The target is a YlxP-like protein from Bacillota.

Target sequence: MYVGVQEVTGRVIGSSSLKDKRRVIQSGLTRIKNKFNLSVAEVGHQDDRQWTTLAMAGVGSDKSIVEKELRGALRLLEETDGLMILDTDVTFV

Starting nanobody, numbered sequentially along its chain: QLQLVESGGGLVQAGGSMRLSCAASRNVYGDSVGWHRQAPGKQRELVAKILEDLTYTADSVKGRFTISRDNTKNTVYLQMNSLKVEDTAVYYCAAFLFDEYRRYWGQGTQVTVSS

Folding the sequences together gives this model.
Amino acid sequence: MYVGVQEVTGRVIGSSSLKDKRRVIQSGLTRIKNKFNLSVAEVGHQDDRQWTTLAMAGVGSDKSIVEKELRGALRLLEETDGLMILDTDVTFV
Amino acid sequence: QLQLVESGGGLVQAGGSMRLSCAASRNVYGDSVGWHRQAPGKQRELVAKILEDLTYTADSVKGRFTISRDNTKNTVYLQMNSLKVEDTAVYYCAAFLFDEYRRYWGQGTQVTVSS
Repeated sequence: MYVGVQEVTGRVIGSSSLKDKRRVIQSGLTRIKNKFNLSVAEVGHQDDRQWTTLAMAGVGSDKSIVEKELRGALRLLEETDGLMILDTDVTFV
Repeated sequence: QLQLVESGGGLVQAGGSMRLSCAASRNVYGDSVGWHRQAPGKQRELVAKILEDLTYTADSVKGRFTISRDNTKNTVYLQMNSLKVEDTAVYYCAAFLFDEYRRYWGQGTQVTVSS
């Protein structure tokens, strides 16, 4: 059994309010949830108008499959308008 | 294959300043480059990171440390001011290459802050 966790650091570009940031973030999280078998949430900078820390976790019997899902989720976030991805950190438990 | 070479570490008195350099073997402007540190008996922690012109600095060093870059030299810097004894650690340069989905690490440079 493999559990993979990915923490993504990002910045919402051009946000004028915390509400605007949260709408961009929720859109991205919803798309990940619809396309991938991952649990996802904002886990840091929730009160910041621009910064966000997103976490996602997958479980499976094959490490490479879990990693492919996490990588696909990252690429989806990279394609999200208004969101710039600064870094990601991946850990298997 | 990416190589990262840190330099600029050493011994410094508390309240002093030091600049670390991370020379990359190729252009990393579009990749996430940053500094992590590990004190004895502690987990490695993020200090700062830069992607293009966007910077992030950990709360523990915010206002004291500044990350910057010189793209003509493929080099990323960490300017460390108002150093404290608790800043004593091995400092590692790291780069995450999005196209490879992989993080590369330097060998580390020791920073020792004496009281």

The structures here are computed, so every effect on binding is a prediction rather than a measurement.

## Variant 1: E52->R

The nanobody's E52, in CDR2, only grazes target M84. What does reversing its charge with E52->R do?

Result: The variant is predicted to bind better and becomes the template for further mutations. R52 has no lasting contact with the target, so the contacts don't explain the gain.

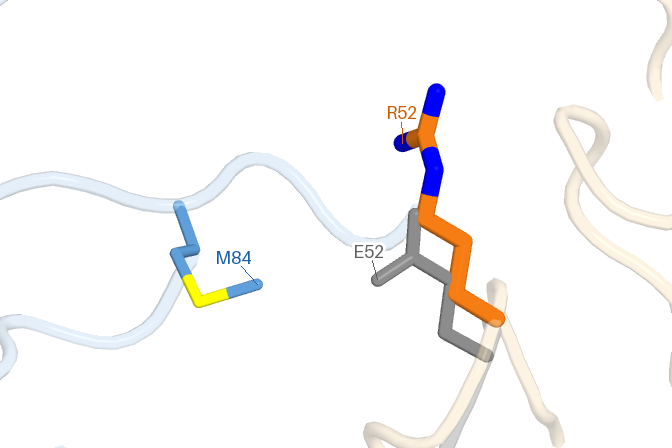
E52->R beside target M84, with the old side chain gray, the new one orange and target residues blue. These views use one predicted model apiece and draw its polar contacts as dashes; a bond that most other predictions lack is treated as absent in the text.

## Variant 2: T55->V

T55 in CDR2 brushes target W51. Does trading its hydroxyl for a methyl with T55->V matter?

Result: It ranks about the same, and the template keeps T55. Valine touches W51 just as lightly.

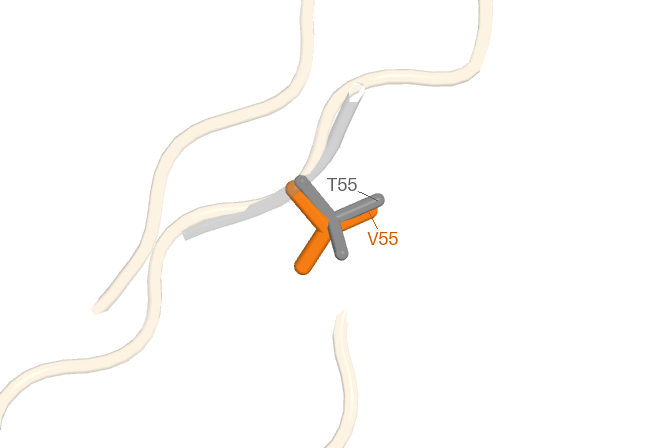
T55->V, with no target residue close enough to draw.

## Variant 3: S32->H

S32 in CDR1 hydrogen-bonds to the backbone of target L86 and to D87, which it also rests against. How does the larger ring of S32->H fare?

Result: Predicted binding is far worse, with no reliable bound arrangement. Histidine probably crowds a spot that suits serine's small hydroxyl.

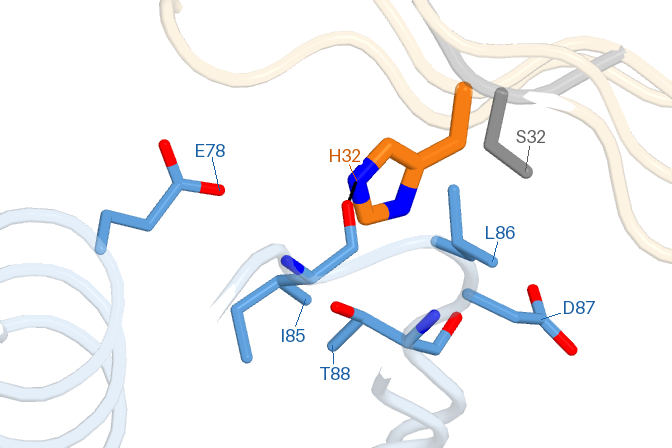
S32->H with target E78, I85, L86, D87 and T88.

## Variant 4: K49->N + R103->G

K49 in CDR2 forms a salt bridge with target D87, hydrogen-bonds to T9 and touches L86. R103 in CDR3 pairs with target D87 and D89 and hydrogen-bonds to the T88 backbone. What follows from K49->N + R103->G?

Result: The pair is computed to be strongly unfavorable. N49 lies against target M84 and L86, G103 loses contact, and the nanobody shifts, breaking S32's original hydrogen bonds. Removing both positive charges from this acidic patch is the likely cause.

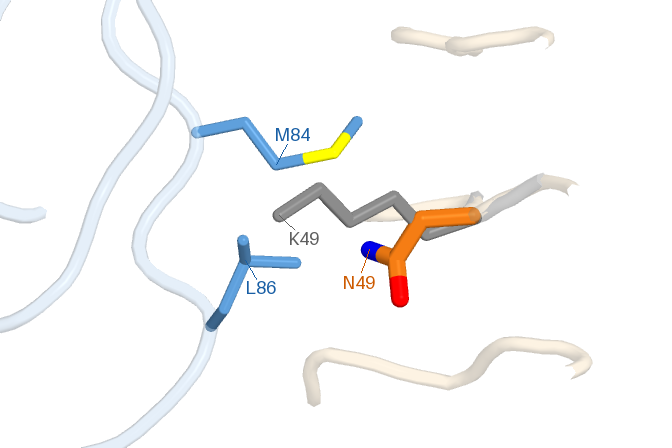
K49->N with target M84 and L86, the old binder laid onto the new pose.

## Variant 5: F96->Y

F96 in CDR3 rests on target T88. What happens when F96->Y adds a hydroxyl?

Result: The variant ranks far lower, and its placement on the target is uncertain. The hydroxyl may lack room or a hydrogen-bond partner.

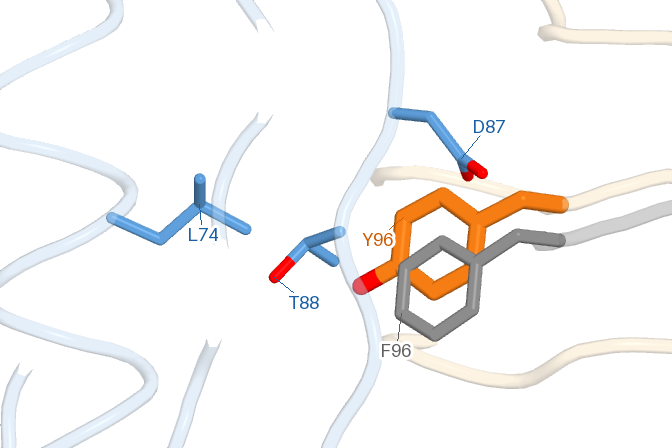
F96->Y with target L74, D87 and T88.

## Variant 6: F98->W

F98 in CDR3 touches target L74, on a helix, and I85, on a strand. Does the bigger ring of F98->W make a difference?

Result: Predicted binding is essentially unchanged, so F98 stays. Tryptophan keeps both contacts and also reaches target L86, D87 and T88, a reminder that touching more need not help.

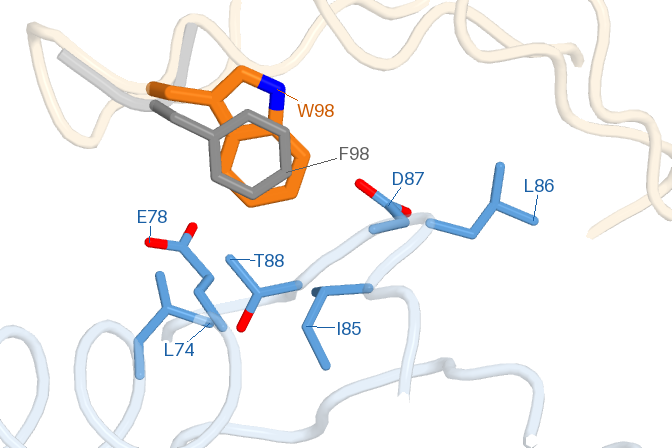
F98->W with target L74, E78, I85, L86, D87 and T88.

## Variant 7: D99->E + Y101->L

In CDR3, D99's backbone hydrogen-bonds to target R71. Its neighbor Y101 hydrogen-bonds to target Q6 and nestles among E67, R71, L74 and V90. How does D99->E + Y101->L compare?

Result: It is predicted to bind far worse, and no dependable complex emerges. Losing tyrosine's ring and hydroxyl is a plausible cause, but neither mutation is tested alone.

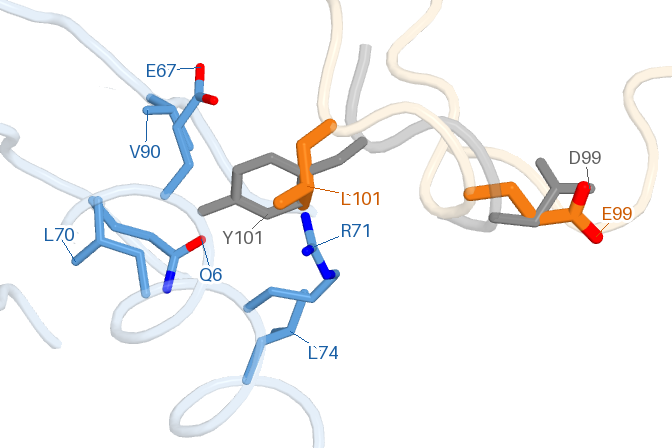
D99->E + Y101->L with target Q6, E67, L70, R71, L74 and V90.

## Variant 8: F98->N

What if F98->N puts a small polar amide where the CDR3 ring meets target L74 and I85?

Result: The mutation is computed to be unfavorable. N98 hydrogen-bonds to target E78 and, through its backbone, to R71, but the ring's contacts vanish and the nanobody's Y101 loses target L74. The new bonds apparently cannot replace that hydrophobic packing.

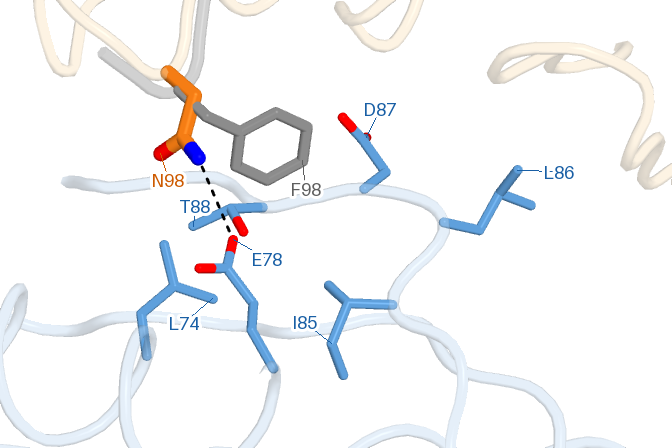
F98->N with target L74, E78, I85, L86, D87 and T88.

## Variant 9: Y101->N

Y101 in CDR3 spans the target's helical E67, R71 and L74 and its strand residues Q6 and V90. What does Y101->N do?

Result: It ranks far lower, with no trustworthy binding position. Asparagine can hydrogen-bond, but is probably too short to cover this surface.

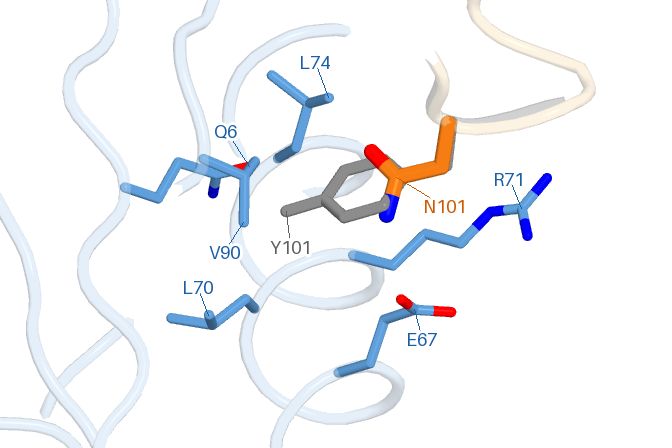
Y101->N laid onto the earlier design's pose, with target Q6, E67, L70, R71, L74 and V90.

## Variant 10: R103->H

R103 in CDR3 makes salt bridges to target D87 and D89 and a hydrogen bond to the T88 backbone. Where does R103->H land?

Result: Predicted binding is much worse. Histidine keeps the backbone bond but neither salt bridge, and the nanobody's S32 and K49 lose their hydrogen bonds to target D87 and T9, respectively. Arginine's charge and reach seem to matter, since histidine is shorter and mostly neutral.

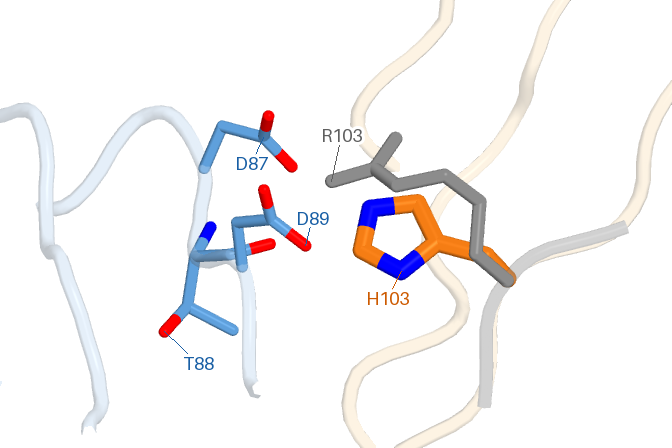
R103->H with target D87, T88 and D89.

## Variant 11: S32->L

S32->L puts a hydrophobic side chain where the CDR1 serine bonds to target D87 and the L86 backbone. How does the interface respond?

Result: The change is computed to be highly unfavorable, leaving the bound geometry in doubt. Together with histidine, leucine suggests that this position needs something small and polar.

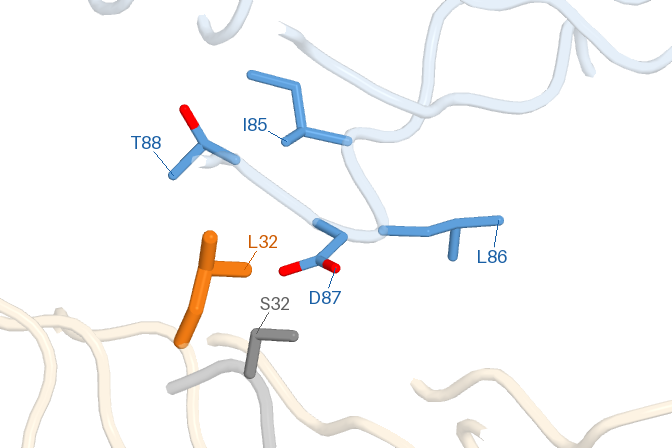
S32->L with target I85, L86, D87 and T88.

## Variant 12: Y56->K + L97->D

Y56 in CDR2 hydrogen-bonds to target H45 and leans on W51 and L86, while L97 in CDR3 makes no consistent contact. What comes of adding charges with Y56->K + L97->D?

Result: The variant ranks higher, and both mutations join R52 in the template. K56 still touches target W51 and L86 but lacks the H45 bond, D97 finds no regular partner, and K49 loses its bond to target T9. These contacts don't account for the gain, and neither mutation can be credited alone.

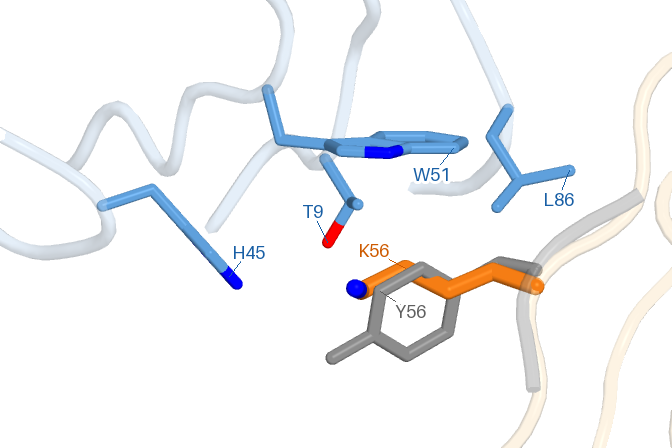
Y56->K with target T9, H45, W51 and L86.

## Variant 13: K56->Y + Y101->W

K56 now rests on target W51 and L86, while Y101 bonds to target Q6 and touches E67, R71, L74 and V90. What about restoring one tyrosine and enlarging the other with K56->Y + Y101->W?

Result: This is predicted to bind far worse. Y56 regains its bond to target H45, while W101 reaches target L70 but loses Q6 and L74. Tryptophan may fit poorly, though the reversion at 56 could share the blame.

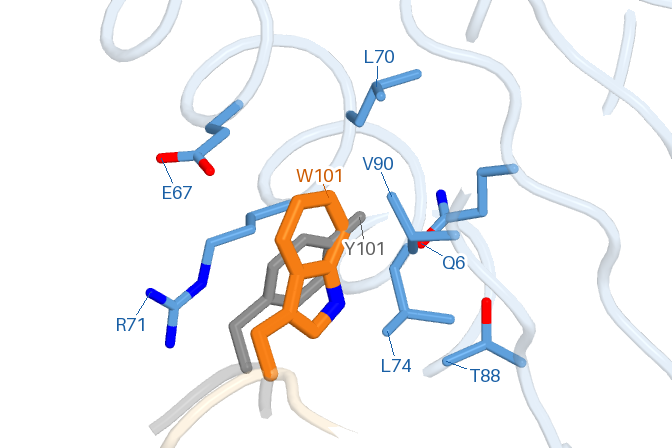
Y101->W with target Q6, E67, L70, R71, L74, T88 and V90.

## Variant 14: L51->R

L51 in CDR2 makes a hydrophobic contact with target L86. How does the long, charged side chain of L51->R fare?

Result: The mutation is computed to be favorable and enters the template. R51 still touches L86, and adds a salt bridge to target E78 and a hydrogen bond to the I85 backbone. The nanobody's F98 also gains contact with target E78 and D87. Arginine's carbon stem likely stands in for leucine while its tip reaches new polar partners.

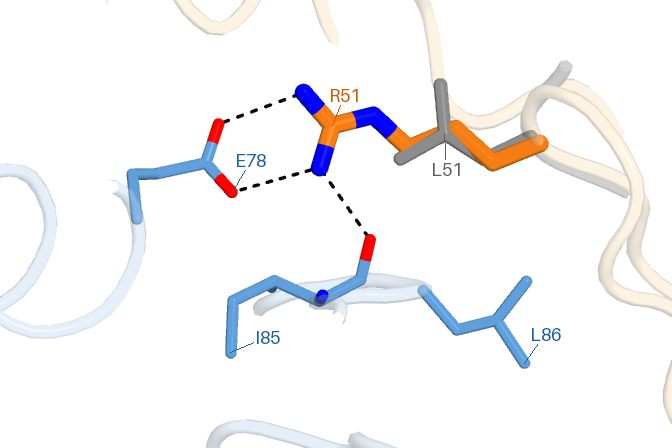
L51->R with target E78, I85 and L86.

## Variant 15: K56->L

In this template, K56 of CDR2 hydrogen-bonds to target H45 as well as touching W51 and L86. Does removing its charge with K56->L matter?

Result: The two rank about level, and K56 stays. Leucine loses the hydrogen bond but keeps W51 and L86, suggesting that packing is enough here.

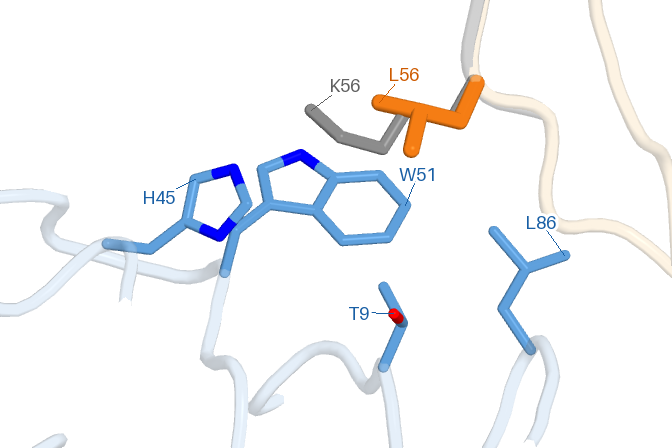
K56->L with target T9, H45, W51 and L86.

## Variant 16: F98->V + Y101->Q

F98 now contacts target L74, E78, I85 and D87, and Y101 retains target Q6, E67, R71, L74 and V90. What happens when F98->V + Y101->Q replaces both CDR3 rings?

Result: The variant ranks lower. V98 touches only target L74, and Q101 loses target Q6 and L74. The smaller side chains probably cover this surface less well, though their effects cannot be separated.

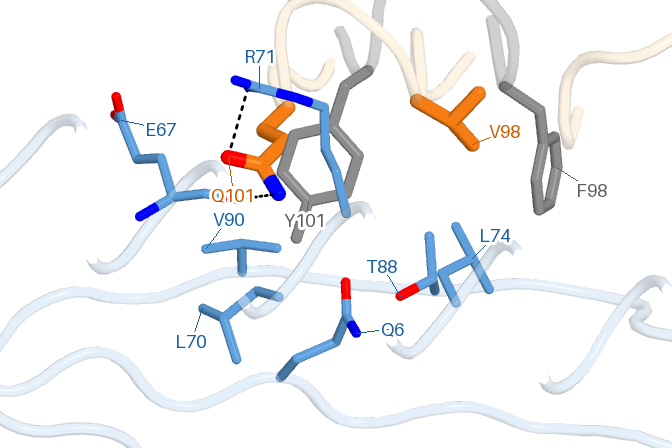
F98->V + Y101->Q with target Q6, E67, L70, R71, L74, T88 and V90.

## What this target wants

The best design is variant 14, carrying L51->R + E52->R + Y56->K + L97->D. It is predicted to bind far better than the start, with a confidently modeled interface.

Final sequence: QLQLVESGGGLVQAGGSMRLSCAASRNVYGDSVGWHRQAPGKQRELVAKIRRDLTKTADSVKGRFTISRDNTKNTVYLQMNSLKVEDTAVYYCAAFDFDEYRRYWGQGTQVTVSS

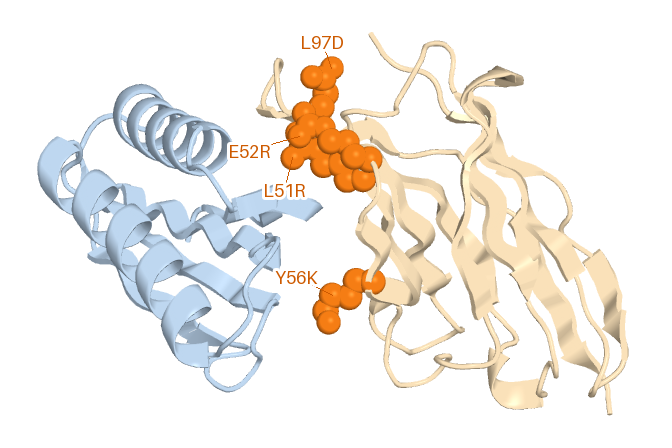
The final complex, with the target pale blue, the binder pale orange and side chains that differ from the start as orange spheres.

The predictions favor long, positive side chains facing the target's acidic residues: K49 and R103 at target D87, and R51 at target E78. They also favor hydrogen bonds to the target's strand backbone, from R51 to I85, S32 to L86 and R103 to T88.

In CDR3, the preference is for aromatics: phenylalanine at 96, phenylalanine or tryptophan at 98, and tyrosine at 101, where it links target Q6 to the helical surface. Binder position 56 accepts lysine or leucine against target W51 and L86. R52 and D97 belong to the best design but have no clear interface role.

The changes to avoid, by these predictions, are bulk at binder position 32, a hydroxyl on F96, smaller nonaromatic residues at 98 or 101, and loss of the arginine at 103.